The target is a CAP-Gly domain-containing protein from Protostomia, possibly a single domain of it: MSGQGSKAGTLKYRGTTEFAPGDWCGVELDEPVGKNDGSVEGVRYFKCEPKFGLFAPAHKLSKSPSSRRPSTMSDPPAAWICP

The starting binder is an antibody Fv of 241 residues: VH: QVQLVQSGAEVKKPGSSVKVSCKASGGNIGDFRISWVRQAPGQGLEWMGWIFPNIDATNYAQKFQGRVIITADESSNTAYMELNSLKSEDTAVYYCAKHNAGDSDSDSPYPTRKQEIWGQGTMVTVSS VL: DIVLTQTPLSLPVSLGDQASISCRSSQSVLDGNGNNYFHWYLQKPGQSPKLLIYKESKRASGVPDRFSGSGSGTDFTLKISRVEAEDLGVYFCSQVDQAGNMTFGAGTKLELK

This is the structural model for those sequences.
Amino acid sequence: MSGQGSKAGTLKYRGTTEFAPGDWCGVELDEPVGKNDGSVEGVRYFKCEPKFGLFAPAHKLSKSPSSRRPSTMSDPPAAWICP
Amino acid sequence: QVQLVQSGAEVKKPGSSVKVSCKASGGNIGDFRISWVRQAPGQGLEWMGWIFPNIDATNYAQKFQGRVIITADESSNTAYMELNSLKSEDTAVYYCAKHNAGDSDSDSPYPTRKQEIWGQGTMVTVSS
Amino acid sequence: DIVLTQTPLSLPVSLGDQASISCRSSQSVLDGNGNNYFHWYLQKPGQSPKLLIYKESKRASGVPDRFSGSGSGTDFTLKISRVEAEDLGVYFCSQVDQAGNMTFGAGTKLELK
Repeated sequence: MSGQGSKAGTLKYRGTTEFAPGDWCGVELDEPVGKNDGSVEGVRYFKCEPKFGLFAPAHKLSKSPSSRRPSTMSDPPAAWICP
Repeated sequence: QVQLVQSGAEVKKPGSSVKVSCKASGGNIGDFRISWVRQAPGQGLEWMGWIFPNIDATNYAQKFQGRVIITADESSNTAYMELNSLKSEDTAVYYCAKHNAGDSDSDSPYPTRKQEIWGQGTMVTVSS
Repeated sequence: DIVLTQTPLSLPVSLGDQASISCRSSQSVLDGNGNNYFHWYLQKPGQSPKLLIYKESKRASGVPDRFSGSGSGTDFTLKISRVEAEDLGVYFCSQVDQAGNMTFGAGTKLELK
């Protein structure tokens, strides 16, 4: 617990699920440190490679702070931080 | 073939705790939803809670909230149920069970018959 | 919380009889596809419970076709068309809510007259 870094990834699902009550987010992580492939108990919420998918309660996710704008303007991809 | 083998019978004094183990073989416990169900002598079945490591979640029946701790250790492929502050009313056989939730969804291309796997049960006796 | 009421609590039969066990739920619990999360179990003395019927009417692996389940809404029935000796024991109805919390009925003992 202590000293664990945040897990970063791309939000792929937001809403209710069949596996637990509440509002859930499904994230495709940047590294294979997740728990699934976007499906849980045979229900598909999104698709990713095994071990890249992770679900967390929606209130526990945060959006990455905006990066500094470089002289070449581009929209950085949205990134989400899991606990 | 998945199997669940539970730890042996225990005799406990009131006020103590018990920790029952449920070792899986033929599958990875990290992929299983494992429920704990108990049965007092001559009585019916009573659900205590489940653990589902895949979504990093546990859920406890209201009656046991605050007294039960359900955990899983993927390195030993074993689930645990710990019941604290034991009373004589906690005398029961304790079962672990793996549920096959996947055959109930719409993603299966063919109907398959569900099979649940239950451990053999662990008798816990709480007496003075 | 779900409350399940089984009737009868004891059902004496002769071998070859048809048997019928009822279970009423305090709630209707459907999955996202309209399926009832309602199940039947048989427990023989000294054994773990065994799943017989899941999702109201589907037979579990290895369960003979003399077992059938039916129902709708909050009323569910298990029928055994011709009772055999291996069918004797205690039958439990069960319902699972959308979060996976299980509830069991009090049980029905199927026994010889």

The target site consists of loop residues T17 to P21, K35, N36, V40, E41 and V43, together with W24 on a strand. Numbering runs sequentially along each chain and follows no antibody scheme. All structures and outcomes here are a model's predictions, not laboratory measurements. Each mutant is compared with the template, the best design so far. The first template is the starting Fv, which the model cannot place on the target with confidence.

## Mutant 1

Heavy-chain F52→Y scores below the template. The edit adds a hydroxyl to an aromatic ring in CDR-H2, but neither design docks reliably, so no contact can account for the difference.

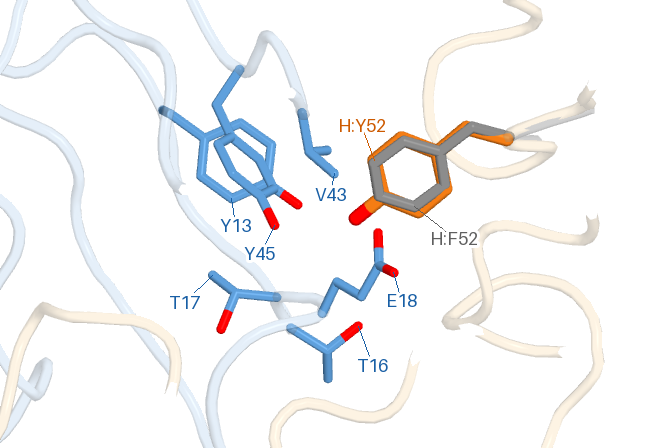
Heavy-chain F52→Y near target Y13, T16 to E18, V43 and Y45, with the old binder overlaid on the new pose (old side chain gray, new orange, target residues blue). Here and below, any dashes link polar atoms that lie close in one sampled model; the text goes by what most predictions agree on, which may be fewer bonds.

## Mutant 2

Heavy-chain F52→W + I55→A is disfavored by the calculation. One CDR-H2 side chain grows while another shrinks. The placement stays uncertain, and the two effects cannot be separated.

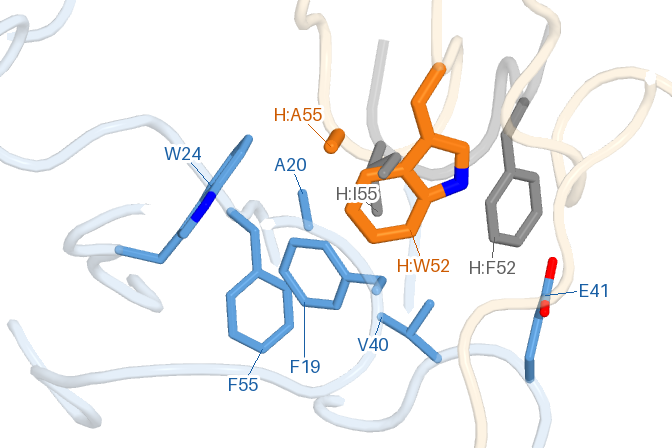
Heavy-chain F52→W + I55→A with target F19, A20, W24, V40, E41 and F55.

## Mutant 3

Heavy-chain R33→K + light-chain Y37→F gives a predicted loss. The CDR-H1 edit keeps a positive charge and the CDR-L1 edit keeps a ring, but both reduce hydrogen-bonding capacity. Without a dependable pose, we cannot tell whether that matters.

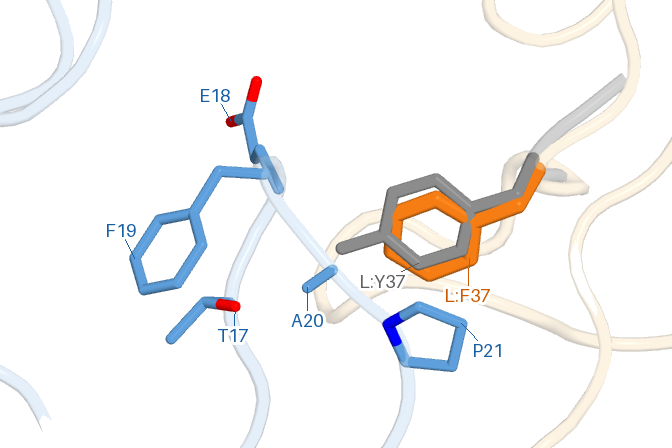
Light-chain Y37→F near target T17 to P21, with the old binder overlaid on the new pose.

## Mutant 4

With heavy-chain P111→L + light-chain Q98→R, the modelled interface improves. The Fv now takes a defined position, although neither new residue, in CDR-H3 and CDR-L3 respectively, touches the target consistently. Replacing proline frees the backbone and may let CDR-H3 settle differently, but neither edit is tested alone. Both enter the template.

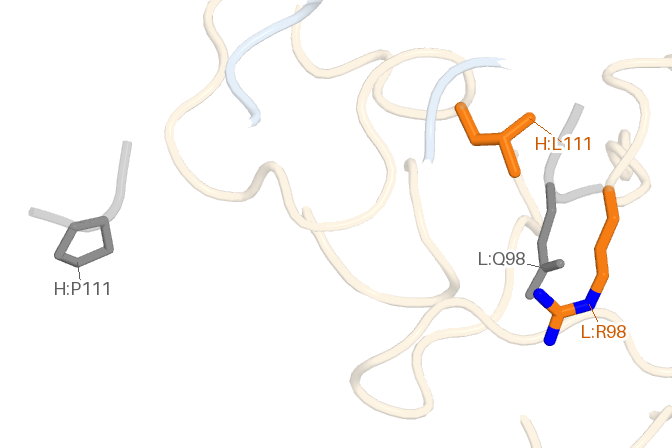
Heavy-chain P111→L + light-chain Q98→R, with no target residue near enough to draw.

## Mutant 5

Heavy-chain F52→Y, made on the new template, again scores lower. Here the phenylalanine rests against target V40 and E41, whereas the tyrosine mutant has no reliable pose. A hydroxyl may be awkward to accommodate where a plain ring meets nonpolar atoms.

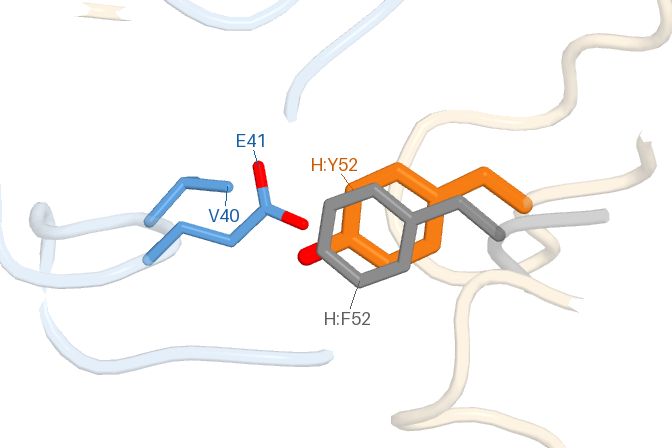
Heavy-chain F52→Y beside target V40 and E41.

## Mutant 6

Heavy-chain I55→Y causes a large predicted loss. The CDR-H2 isoleucine lies against target F19 and W24, and with tyrosine the docking becomes uncertain. This aromatic patch probably suits a compact aliphatic group better than a long ring with a polar tip.

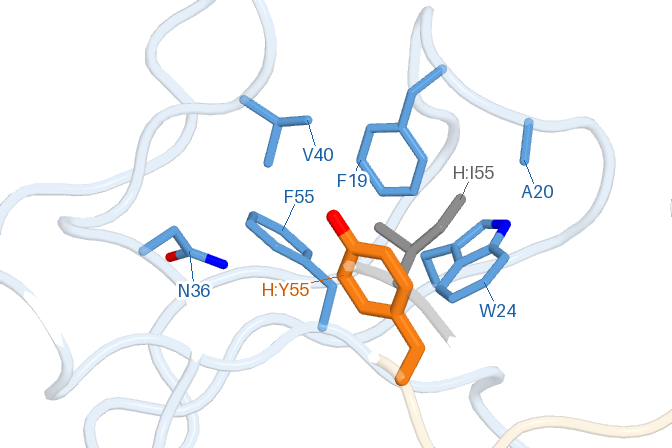
Heavy-chain I55→Y among target F19, A20, W24, N36, V40 and F55.

## Mutant 7

Heavy-chain Y110→D leaves predicted affinity essentially unchanged. The CDR-H3 tyrosine hydrogen-bonds to the backbone of target E18 and leans on E18 and F19. Aspartate keeps no lasting contact, and the pose shifts, which may offset the loss. The template retains Y110.

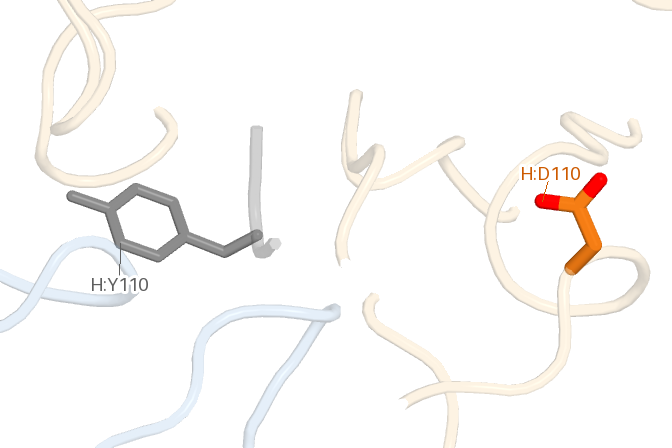
Heavy-chain Y110→D, with the old binder overlaid on the new pose and no target residue in range.

## Mutant 8

With heavy-chain N54→I + S106→V, the modelled interface deteriorates sharply. In CDR-H2, N54 hydrogen-bonds to target N36 and the backbone of target K35, while S106 in CDR-H3 only grazes target G42. The mutant has no dependable placement. Isoleucine's side chain cannot form hydrogen bonds, making it the likelier cause, though the valine may contribute.

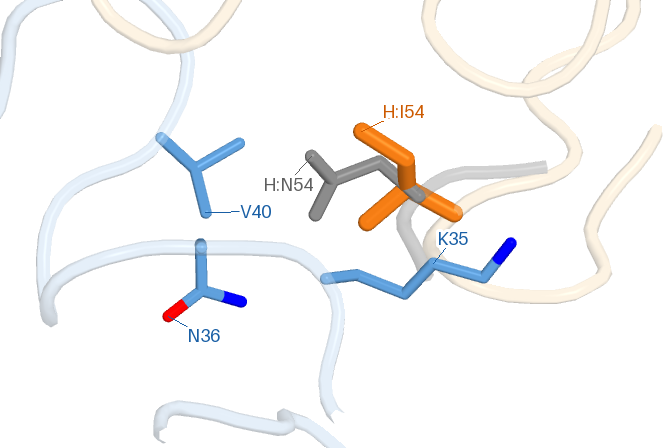
Heavy-chain N54→I beside target K35, N36 and V40.

## Mutant 9

Heavy-chain Q115→F produces a large predicted gain. Neither residue maintains contact with the target, so direct interactions do not explain it. The ring sits toward the base of CDR-H3 and might brace the loop or its packing within the Fv. F115 is carried forward.

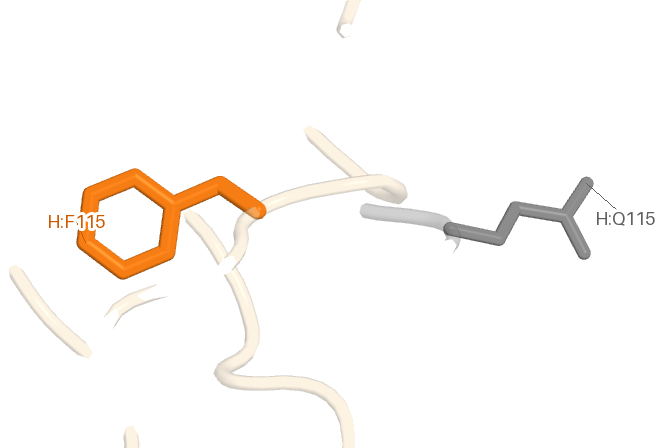
Heavy-chain Q115→F, with the old binder overlaid on the new pose and no target residue close by.

## Mutant 10

Heavy-chain F52→I + P53→M scores far below the template. Where F52 packs against target V40 and E41, isoleucine only brushes these residues and F19. Methionine, like the proline before it, scarcely reaches target K35.

Nearby, heavy-chain N54 trades its side-chain hydrogen bond to target N36 for a backbone bond and packing. Heavy-chain R33 gains packing on target E41, but heavy-chain E74 loses a salt bridge to target K35. Losing the broad ring may loosen this whole region, although the paired edits leave the cause open.

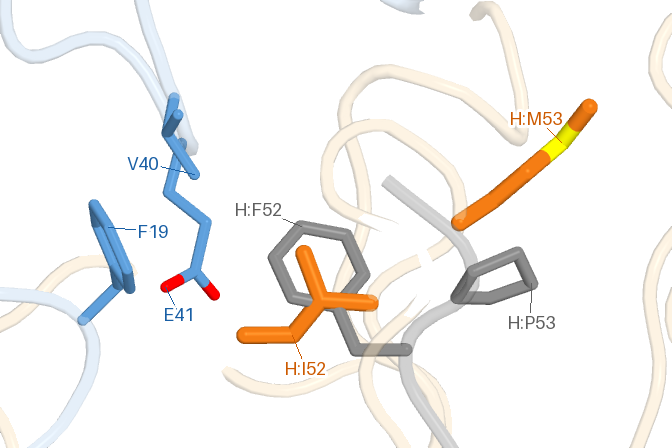
Heavy-chain F52→I + P53→M with target F19, V40 and E41.

## Mutant 11

Heavy-chain N54→F is strongly disfavored by the calculation. Asparagine hydrogen-bonds to target N36 and rests on V40. Phenylalanine gives up that bond and packs against target K35, N36 and V40, while heavy-chain W50 and I55 gain contact with target A20 and V40, respectively. The extra packing apparently cannot replace a well-placed amide, a reading that also fits the isoleucine in mutant 8.

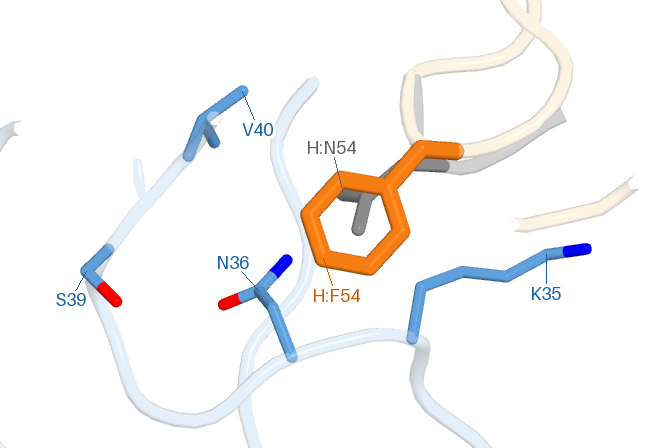
Heavy-chain N54→F among target K35, N36, S39 and V40.

## Mutant 12

After heavy-chain S108→G, predicted affinity decreases. The CDR-H3 serine makes only a glancing contact with target E18, and glycine makes none that persists. So small a contact explains little, and added loop flexibility may be the real cost.

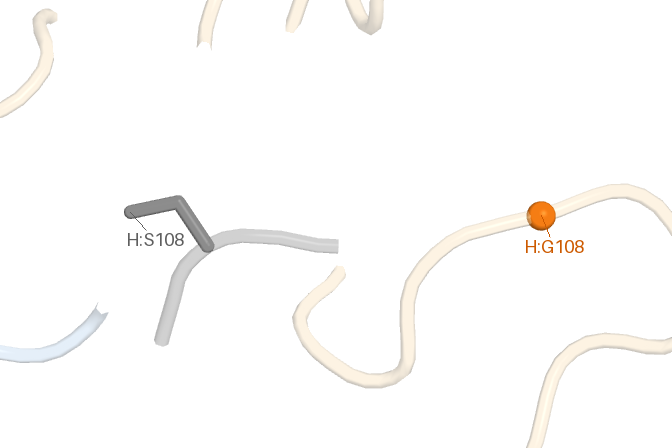
Heavy-chain S108→G, with the old binder overlaid on the new pose and no target residue within reach.

## Mutant 13

Heavy-chain I55→L + Y110→F brings a large predicted loss. Leucine still meets target F19 and W24, as isoleucine does. At position 110, phenylalanine preserves the backbone-to-backbone hydrogen bond with target E18 and the packing on A20 and P21, but no longer packs on F19. These modest changes hardly explain the size of the drop, and either edit could be responsible. Chemically similar side chains need not be interchangeable.

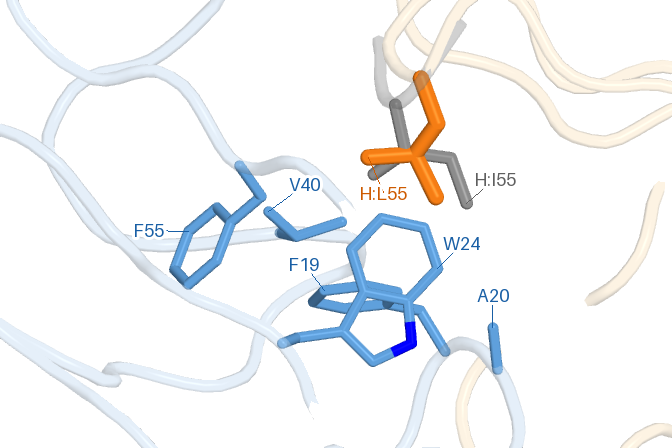
Heavy-chain I55→L among target F19, A20, W24, V40 and F55.

## Mutant 14

Heavy-chain S108→P makes the modelled interface deteriorate markedly. Both residues just skim target E18, so the contacts offer no explanation. Since the flexible glycine and the rigid proline both score below serine, this position may depend on a particular backbone conformation or on the serine hydroxyl.

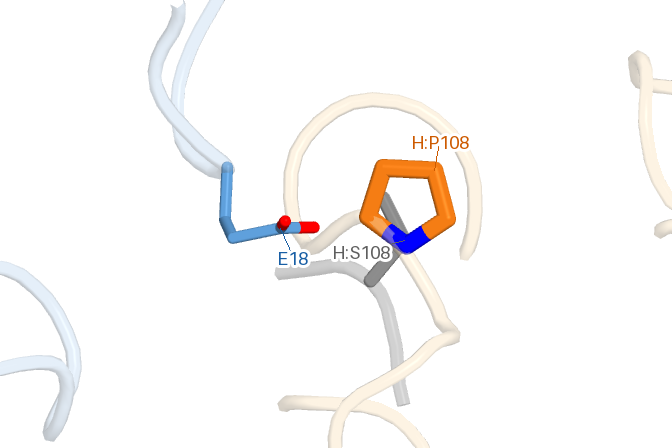
Heavy-chain S108→P beside target E18.

## Mutant 15

For heavy-chain F52→Y + Y110→R, predicted affinity decreases steeply. Y52 keeps the packing on target V40 and E41, but heavy-chain N54 loses its hydrogen bond to target N36. R110 gives up the tyrosine's backbone bond to target E18 and its packing on F19, A20 and P21, retaining only a faint touch on E18. A positive charge near a glutamate does not guarantee a salt bridge. Y52 is already disfavored alone, so the loss cannot be assigned to arginine only.

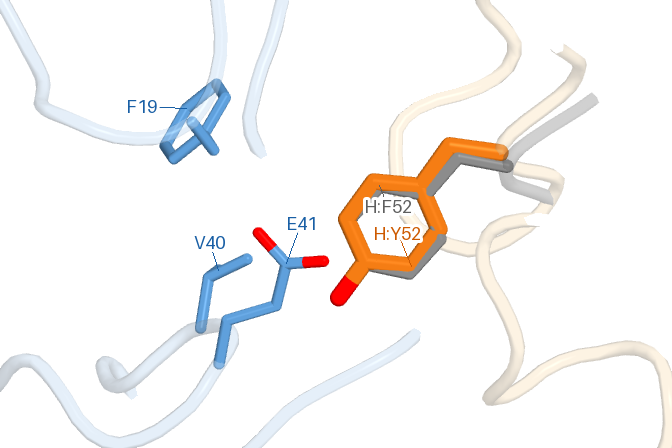
Heavy-chain F52→Y beside target F19, V40 and E41.

## Mutant 16

Heavy-chain P53→L + light-chain G100→F is favored by the calculation. In CDR-H2, leucine grazes target K35 just as proline does. In CDR-L3, phenylalanine lightly touches target E18 and F19, where glycine has no stable contact.

The clearer changes lie elsewhere: heavy-chain H99 gains a hydrogen bond to target E41, heavy-chain Y110 packs on target E18, and light-chain R98 bonds to the backbone of target T17. The pair may help by repositioning neighboring loops, though their separate shares are unknown. Both edits are kept.

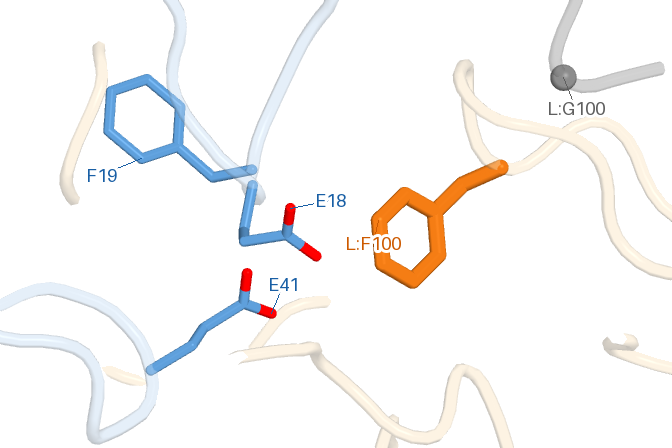
Light-chain G100→F near target E18, F19 and E41.

## The resulting design

Mutant 16 is the best design overall, scoring far above the starting Fv with a confidently predicted interface. It carries heavy-chain P53→L + P111→L + Q115→F and light-chain Q98→R + G100→F.

Its sequence is: VH: QVQLVQSGAEVKKPGSSVKVSCKASGGNIGDFRISWVRQAPGQGLEWMGWIFLNIDATNYAQKFQGRVIITADESSNTAYMELNSLKSEDTAVYYCAKHNAGDSDSDSPYLTRKFEIWGQGTMVTVSS VL: DIVLTQTPLSLPVSLGDQASISCRSSQSVLDGNGNNYFHWYLQKPGQSPKLLIYKESKRASGVPDRFSGSGSGTDFTLKISRVEAEDLGVYFCSQVDRAFNMTFGAGTKLELK

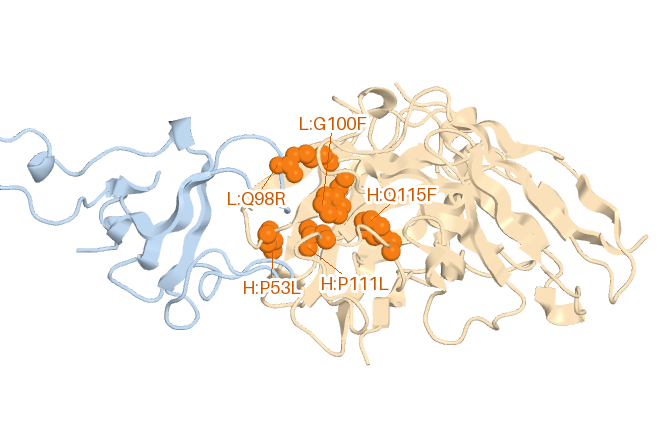
The final complex, with the target pale blue, the binder pale orange and side chains that differ from the start as orange spheres.

## What the predictions favor

Two target glutamates call for positively charged or hydrogen-bonding partners. Target E41 forms a salt bridge with heavy-chain R33 and a hydrogen bond with heavy-chain H99, and heavy-chain A101 packs against it. Target E18 forms a salt bridge with heavy-chain R113. Arginines also engage the target's backbone: heavy-chain R33 at F19, heavy-chain R113 at E18, and light-chain R98 at T17 and A20. These roles are read from the final model, without single edits to test them.

The nonpolar contacts appear to depend on shape. The predictions favor heavy-chain F52 against target V40 and E41, and heavy-chain I55 against target F19 and W24, with the small amide of heavy-chain N54 bonding to target N36. Heavy-chain L111 lies against target E18, E41 and V43, and its backbone, no longer that of a proline, hydrogen-bonds to E18. Light-chain R98 and A99 cover target P21. Heavy-chain Y110 packs on target E18, though its neutral replacement by aspartate in an earlier template leaves its importance uncertain.

Away from the close contacts, the calculation favors heavy-chain F115 and S108, perhaps for their effect on the shape of CDR-H3, and the pairing of heavy-chain L53 with light-chain F100. It argues against tyrosine at heavy-chain 52 or 55, hydrophobic replacements for heavy-chain N54, and glycine or proline at heavy-chain 108.